Client: The target is a putative family C48 cysteine protease from Phytophthora infestans: MKSLWGLQDTCLNAVLCCTWLNSTVKPACWPYTPLVGFGFDLTYNNLFCFQDSAWLNDNAMRAFAVCLARYKNNCTVVIPPPKKAKDAKNVTQPKATKSRISTSTLDKVGESVASHQFVLLPINFGGTHWGCLVVDRDTNVIKMYDSMGGKRNKKRLQKMAEEIRTGPLRDDSYEALEVTEPMQTDSDSCGVFVCRFFWTCVSSESPSDVSPAGITKLRWEMLHAVMKLRPR

The starting design is an 83-residue minibinder: HPKTPYERFVENMEEILELYYEIIELLWEFYDKFPGDEDLKRIIEKFLEALDKFKKGKVTPEEHIEELKEIKKEIEEQLAKKS

Predicted complex (target, then binder):
């Protein structure tokens, strides 16, 4: 009943917050221990955002998209949003390069469609909301999805889709497609909805339950998928 | 080449997380099939007590793993018996 619904958070809290008094191991690095096998800097700390009502961070979403590529559809690649402060210094470019998508991301899209049907682009709106674009080379469709459905973000996604179509794809046969369902009913789950959308795009079997309970279960399934991918 | 104490700690944490996932999936199956079952309630309480002991550092990761394996086994036995 009510206690069963909260077990996932209790479990993650026990691992994150455990106090080790008699350990032969100094746990000072926990949970900042790296997970290998993903091709980028991922730590256990990044995964605790799968707790209920937590906002997914970019690393957790990227990790799950790598799992989709490995276990659901190997013609899939994720291009993460550029890091802002220290790793994305090229953003200090002259104002003539003021597109909505960085030049490095546009270049990666061009490289990726040469070898992959699906290019997954998580899009962070101001650090507070996730939407996405999905390029499908085989159907010539660029899907645009925002689980909150605002007009401003729709226009942003439309412009980004156009930059992709006219830039690296250079192919007028691509159509931008707005996907309006499902919509989230809370304020915290946009990253989960984006990752579910990625799953629906690349696989014929994907979770359909987007109720609050279904989203809680999906968070746990995503965490398990990421944990299962690590080398063993 | 023996594993460092920290490497063993990380492996224990990974095993604990896997056991948590397996136990929660089994508890959902139990609830779906036998809602309100008294053994289900007892096992959930036993699991919560194990989690609290581990969080407070009263058991080692290795001891926690063994307790989780016992809880998992008990759920599996109850599901088999009641099915």
């Amino acid at each position: 009943m009510k206690s069963l619904w909260g077990l996932q958070d209790t479990c993650l809290n026990a691992v994150l917050c455990c106090t080790w008094l008699n350990s032969t191991v100094k746990p000072a690095c926990w949970p900042y221990t790296p997970l290998v096998g993903f091709g980028f800097d991922l730590t256990y700390n990044n995964l605790f955002c799968f707790q209920d009502s937590a906002w997914l961070n970019d690393n957790a979403m990227r990790a799950f998209a790598v799992c989709l590529a490995r276990y659901k559809n190997n013609c899939t690649v994720v291009i993460p949003p550029p890091k802002k402060a220290k790793d994305a210094k090229n953003v200090t470019q002259p104002k003539a390069t003021k597109s909505r998508i960085s030049t490095s991301t546009l270049d990666k899209v061009g490289e990726s469609v040469a070898s992959h049907q699906f290019v997954l682009l998580p899009i962070n709106f101001g650090g507070t909301h996730w939407g996405c674009l999905v390029v499908d080379r085989d159907t010539n469709v660029i899907k645009m999805y925002d689980s909150m459905g605002g007009k401003r973000n729709k226009k942003r996604l439309q412009k980004m889709a156009e930059e992709i179509r006219t830039g690296p794809l250079r192919d007028d046969s691509y159509e931008a497609l707005e996907v309006t369902e499902p919509m989230q009913t809370d304020s915290d789950s946009c990253g989960v909805f984006v990752c579910r959308f990625f799953w629906t795009c690349v696989s014929s079997e994907s979770p359909s339950d987007v109720s609050p309970a279904g989203i809680t279960k999906l968070r746990w399934e995503m965490l398990h998928a990421v944990m299962k991918l690590r080398p063993r | 080449h023996p594993k460092t104490p920290y490497e063993r700690f990380v492996e224990n944490m990974e095993e604990i997380l896997e056991l948590y996932y397996e136990i929660i999936e089994l508890l959902w199956e139990f609830y779906d099939k036998f809602p309100g079952d008294e053994d289900l309630k007892r096992i959930i309480e036993k699991f919560l007590e194990a989690l609290d002991k581990f969080k407070k550092g009263k058991v080692t990761p290795e001891e926690h793993i063994e307790e989780l394996k016992e809880i998992k086994k008990e759920i599996e036995e109850q599901l088999a018996k009641k099915s």

How does it sit?

Consultant: The structures and outcomes here are all computed, not measured. The binder's first helix runs across the target, with Phe9 and Met13 against target Trp30, Leu17 against target Val15 and Met227, and Tyr20, Tyr21 and Ile24 around target Trp220. Binder Glu14 forms salt bridges with target Arg230 and Arg232. The second helix follows the target's N-terminal helices from Leu4 to Ala14, while binder Thr60 and Pro61 rest on target Trp20.

Client: What does Tyr31Asp do?

Consultant: It is predicted to be helpful and enters the template, the best design so far. On the first helix, Tyr31 touches target Met1 and Leu4. Aspartate keeps only Leu4, while binder Trp28 gains target Trp220. A negative charge may suit this area, near the target's amino terminus and Lys2, although no salt bridge appears.

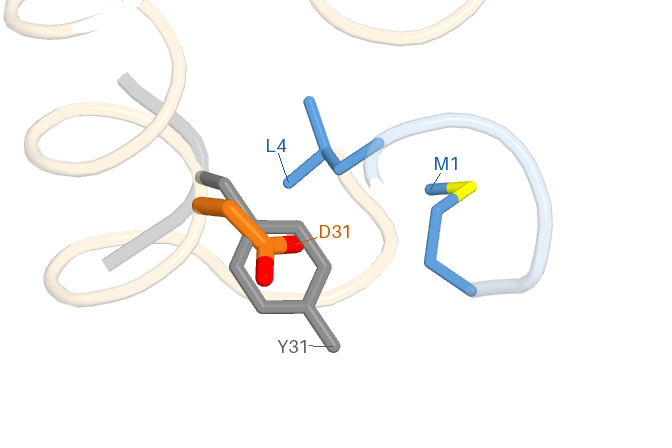
Tyr31Asp beside target Met1 and Leu4, with the old side chain gray, the new one orange and target residues blue. Throughout, dashed lines are the polar contacts of just the one model drawn; the text counts only contacts that most of the models share.

Client: And Leu17Phe, in the middle of that helix?

Consultant: Predicted binding is reduced, so leucine stays. The ring keeps leucine's contacts with target Val15 and Met227 and adds Leu12. Perhaps phenylalanine is too bulky or rigid for this hydrophobic site, but the contacts alone do not explain the decline.

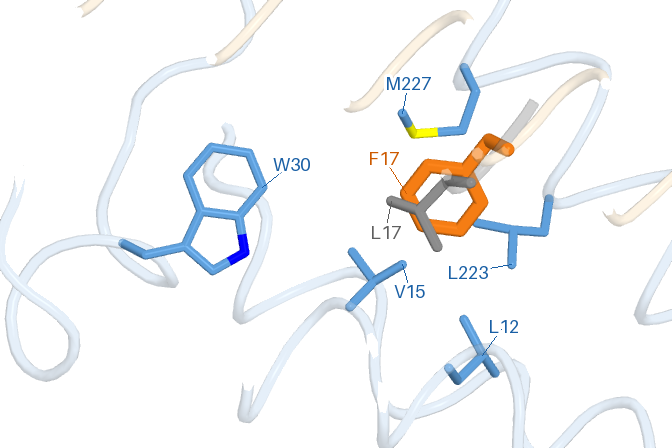
Leu17Phe among target Leu12, Val15, Trp30, Leu223 and Met227.

Client: One turn along, what about Tyr21Asp?

Consultant: That is predicted to be very harmful and is not kept. Tyr21 lies against target Trp220 and His224. With aspartate, the model cannot place the binder reliably, so there are no new contacts to read. A short, charged side chain is probably a poor substitute for a ring against these aromatic residues.

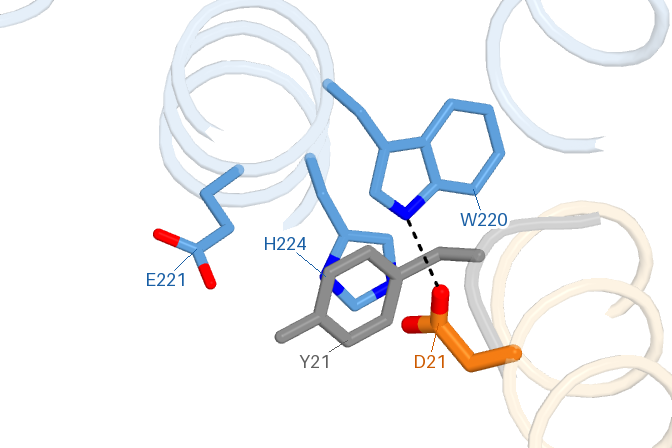
Tyr21Asp near target Trp220, Glu221 and His224.

Client: How does Leu48Ile + Lys56Leu fare on the second helix?

Consultant: Predicted binding is essentially unchanged, and so is the template. Isoleucine keeps leucine's contact with target Leu7 and adds Lys2. Binder Lys56 has no lasting partner, whereas Leu56 makes a backbone hydrogen bond to target Thr19. The pair is tolerated, though their separate effects are unknown.

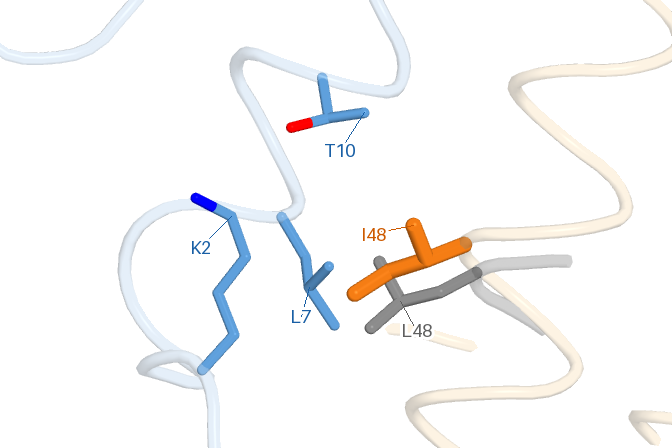
Leu48Ile with target Lys2, Leu7 and Thr10.

Client: What about Lys56Phe by itself?

Consultant: It is predicted to be harmless but no advance, so Lys56 remains. The same hydrogen bond to target Thr19 appears. Since it uses the binder's backbone, and neither leucine nor phenylalanine finds a surface to cover, this side chain seems to matter little.

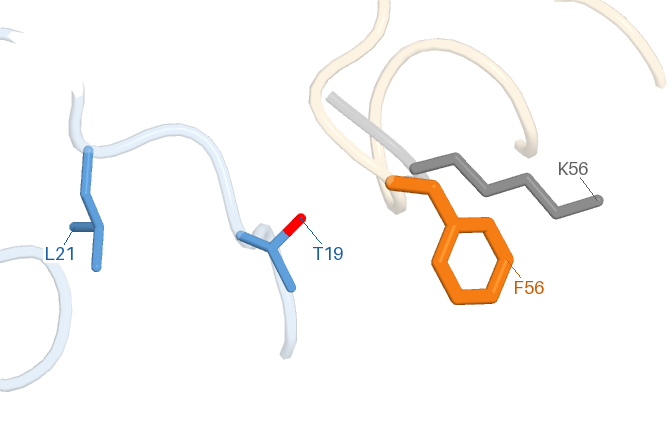
Lys56Phe near target Thr19 and Leu21.

Client: Back on the first helix, how is Glu18Lys?

Consultant: Predicted binding is sharply reduced, and the template keeps glutamate. Glu18 hydrogen-bonds to target His224, while lysine finds no regular partner, and binder Trp28 also loses target Trp220. A carboxylate can accept a hydrogen bond from histidine and a charged lysine cannot, which may account for the loss.

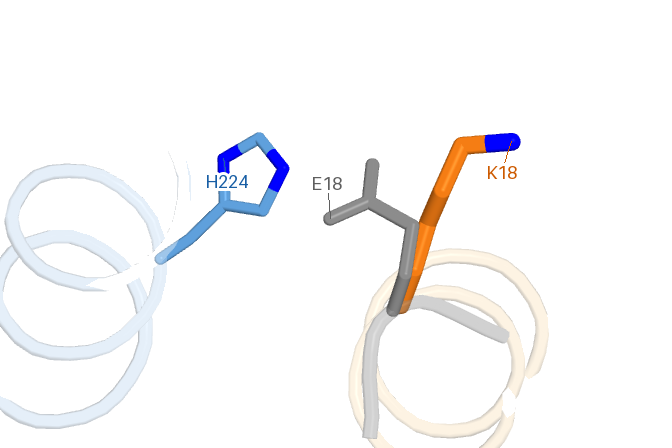
Glu18Lys beside target His224.

Client: What comes of Gly36Ala + Phe47Met?

Consultant: Together they are predicted to be helpful, and both join Asp31 in the template. Gly36, in a binder loop, grazes target Met1, and alanine gives up that touch. On the second helix, Phe47 meets target Leu7 and Cys11, while methionine retains only Leu7. Binder Leu27 gains target Leu4, and binder Ile24 and Trp28 leave target Gln8. Flexible methionine might settle more easily, or alanine might steady the loop, but neither can be credited alone.

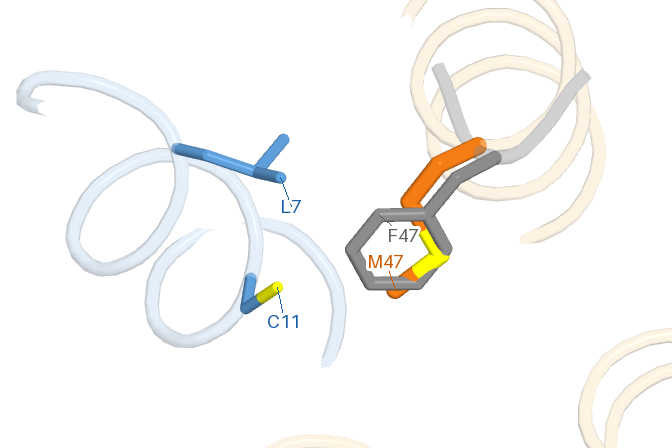
Phe47Met next to target Leu7 and Cys11.

Client: What does Tyr20Leu do on the first helix?

Consultant: This variant is predicted to be harmful, so Tyr20 stays. Tyrosine spans target Cys11, Val15 and Trp220, but leucine reaches only Cys11. It seems too short to bridge the target's N-terminal helices and the helix carrying Trp220.

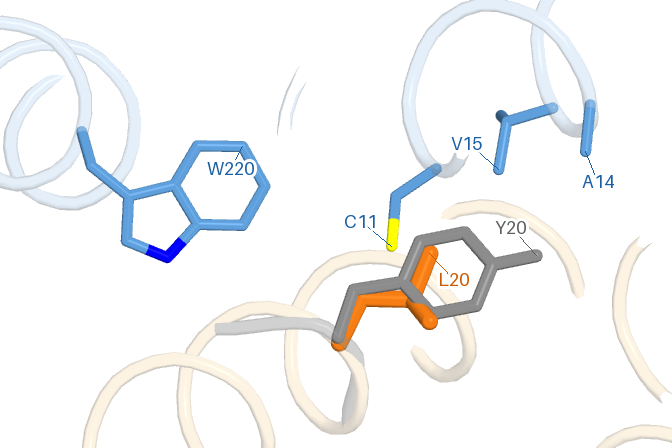
Tyr20Leu with target Cys11, Ala14, Val15 and Trp220.

Client: And Glu14Asp, on the same helix?

Consultant: Predicted binding is improved, and Asp14 is carried forward. Like glutamate, it hydrogen-bonds to target Tyr44 and forms a salt bridge with Arg230. It no longer lies against the Tyr44 ring, which binder Val10 and Leu17 now touch. The shorter acid plausibly preserves the polar links while making room for hydrophobic neighbors.

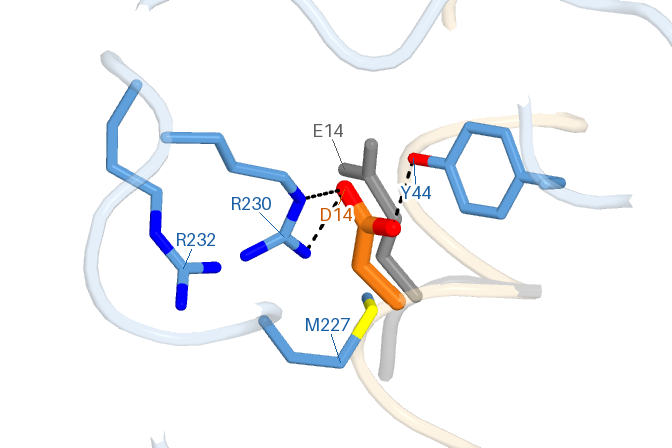
Glu14Asp with target Tyr44, Met227, Arg230 and Arg232.

Client: How about Tyr6Ser, near the start of that helix?

Consultant: The prediction is that it is harmless, with too little difference to alter the template. Tyr6, which now rests on target Pro27, gives way to a serine that hydrogen-bonds to the backbone of target Val25. This edge of the interface apparently accepts either kind of contact.

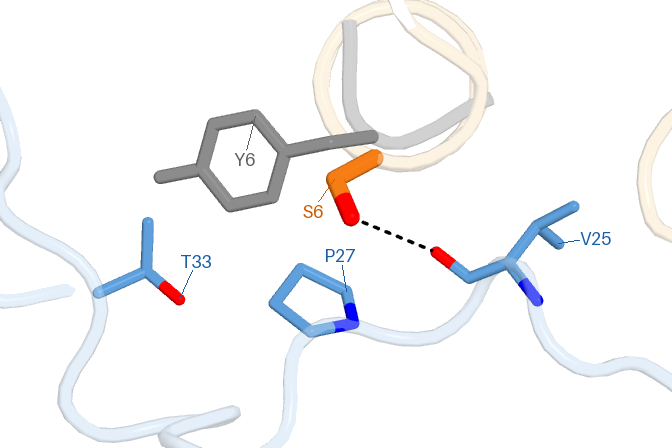
Tyr6Ser near target Val25, Pro27 and Thr33.

Client: What happens with Tyr20Met?

Consultant: Predicted binding is reduced, and the variant is set aside. Methionine holds target Cys11 and Val15, one more of tyrosine's partners than leucine does, but it too misses Trp220. Binder Leu17 also loses target Tyr44. Hydrophobic length alone does not seem to replace the ring.

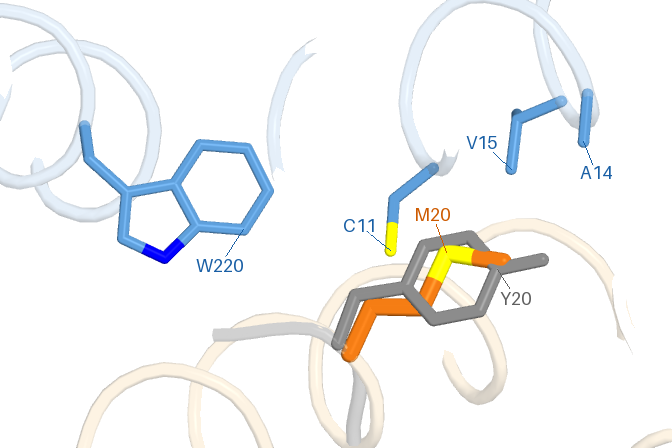
Tyr20Met with target Cys11, Ala14, Val15 and Trp220.

Client: And Tyr20Trp?

Consultant: It is predicted to be strongly harmful, so tyrosine remains. Tryptophan touches target Cys11 and Val15 but not Trp220. Binder Leu17 also loses target Val15, and binder Glu18 loses its hydrogen bond to target His224. The larger ring may push the helix out of position. All three replacements miss Trp220, suggesting that tyrosine's particular shape matters.

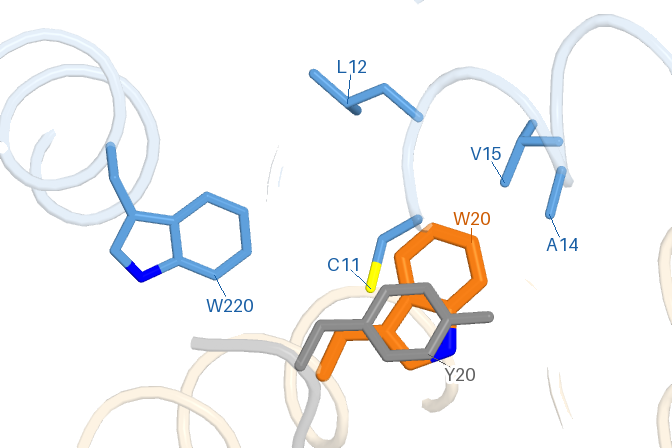
Tyr20Trp among target Cys11, Leu12, Ala14, Val15 and Trp220.

Client: What about Gly57Tyr, in the loop after the second helix?

Consultant: Predicted binding is greatly reduced, and glycine is retained. Gly57 only brushes target Thr19 and Trp20. Tyrosine adds hydrogen bonds to Thr19 and to the backbone of target Cys17 and Thr19, but binder Met13, Leu17 and Leu51 lose target Val15, Tyr44 and Ala14, respectively. The turn may need glycine's backbone freedom, or the ring may disturb the hydrophobic packing.

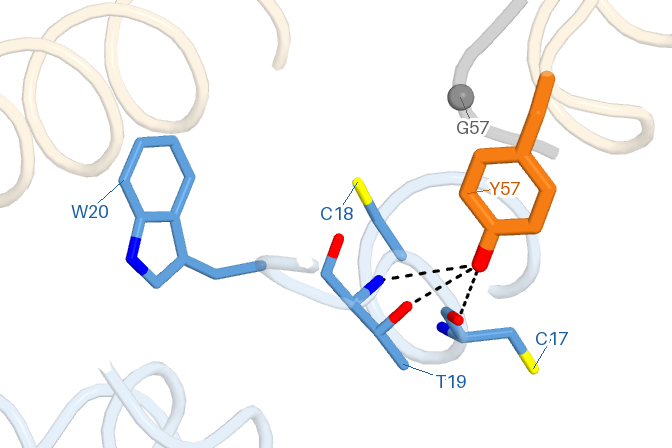
Gly57Tyr beside target Cys17, Cys18, Thr19 and Trp20.

Client: How does Leu40Glu fare?

Consultant: It is predicted to be harmful and is dropped. Leu40, on the second helix, has no consistent contact with the target, and glutamate just skims target Leu4. The direct contacts explain little. Leucine may help hold the binder's own helices together, a role a charged residue would fill poorly.

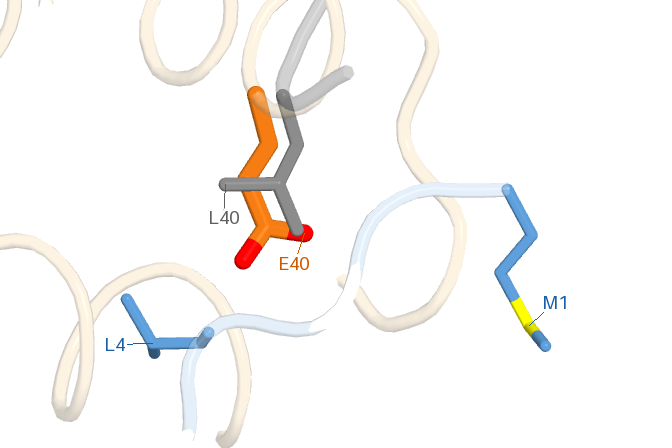
Leu40Glu near target Met1 and Leu4.

Client: What is the result of Tyr21Leu?

Consultant: Predicted binding is reduced, though less than with aspartate, and Tyr21 stays. Leucine keeps target Trp220 and His224 and adds Leu223 and Met227. However, binder Val10 and Leu17 both lose target Tyr44, and Leu17 loses target Val15. Hydrophobicity appears to do part of the job here, while the ring may seat the helix better.

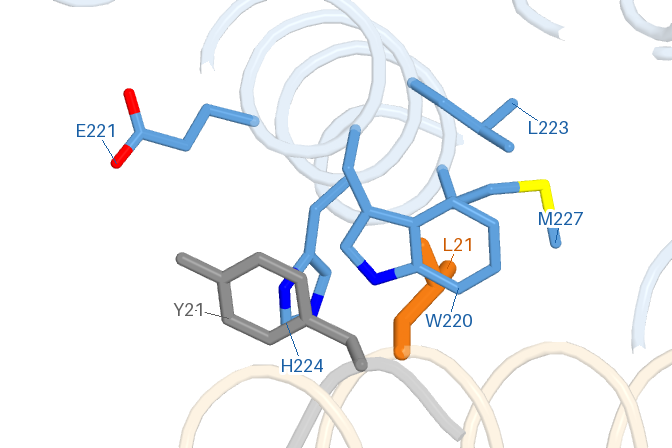
Tyr21Leu with target Trp220, Glu221, Leu223, His224 and Met227.

Client: And Asp14Glu + Thr60Lys?

Consultant: The pair is predicted to be harmful, so neither is adopted. Glutamate keeps the links to target Tyr44 and Arg230 and again lies against the Tyr44 ring. In the binder's loop, Lys60 touches target Trp20 just as threonine does. The result agrees with the earlier preference for Asp14, but lysine could share the blame.

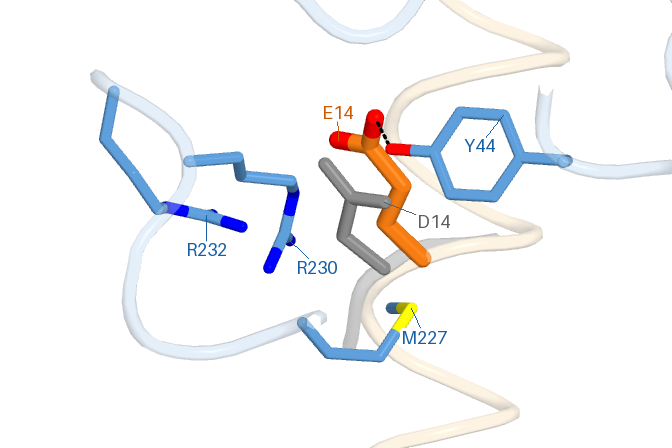
Asp14Glu with target Tyr44, Met227, Arg230 and Arg232.

Client: What does Asp31Arg do?

Consultant: Predicted binding is reduced by a wide margin, and aspartate stays. Both side chains touch target Leu4, but with arginine, binder Trp28 loses target Lys217 and Trp220, and binder Leu17 loses target Tyr44. Aspartate leads tyrosine and arginine trails far behind aspartate, which suggests that this positive region favors a negative charge, although small size could also count.

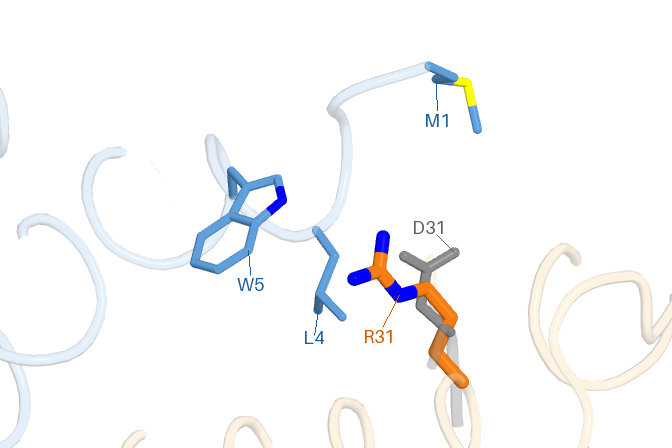
Asp31Arg near target Met1, Leu4 and Trp5.

Client: Which design comes out best overall?

Consultant: The one with Glu14Asp + Tyr31Asp + Gly36Ala + Phe47Met. Its predicted binding is greatly improved over the start, and its interface is modelled with confidence. Its sequence is: HPKTPYERFVENMDEILELYYEIIELLWEFDDKFPADEDLKRIIEKMLEALDKFKKGKVTPEEHIEELKEIKKEIEEQLAKKS

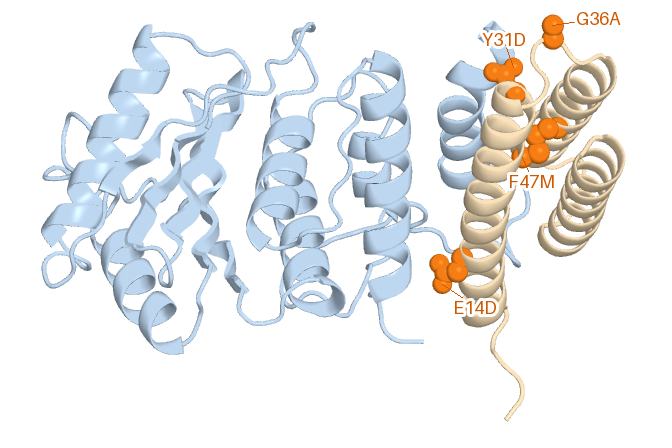
The whole final complex, with the target pale blue, the binder pale orange and the side chains that differ from the start as orange spheres.

Client: So what does this target want from a binder?

Consultant: The predictions favor a first helix with closely fitted hydrophobic residues: Tyr20 bridging target Cys11, Val15 and Trp220, Tyr21 against target Trp220 and His224, and Leu17 among target Val15, Tyr44 and Met227. They favor acids alongside, with Asp14 at target Tyr44 and Arg230, Glu18 at target His224, and Asp31 near the target's amino terminus. Binder Phe9, Met13, Ile24 and Trp28 add hydrophobic cover, as do Ile44, Met47, Leu48, Leu51 and Phe54 on the second helix, though none is varied alone. Binder positions 6 and 56 look tolerant.

The predictions argue against positive charge at binder positions 18 and 31, acids at 21 and 40, larger rings at 17 and 20, aliphatic replacements for Tyr20 or Tyr21, and a bulky residue in place of Gly57. Extra contacts at one position seem worth little when the packing around target Val15, Tyr44 and Trp220 is lost.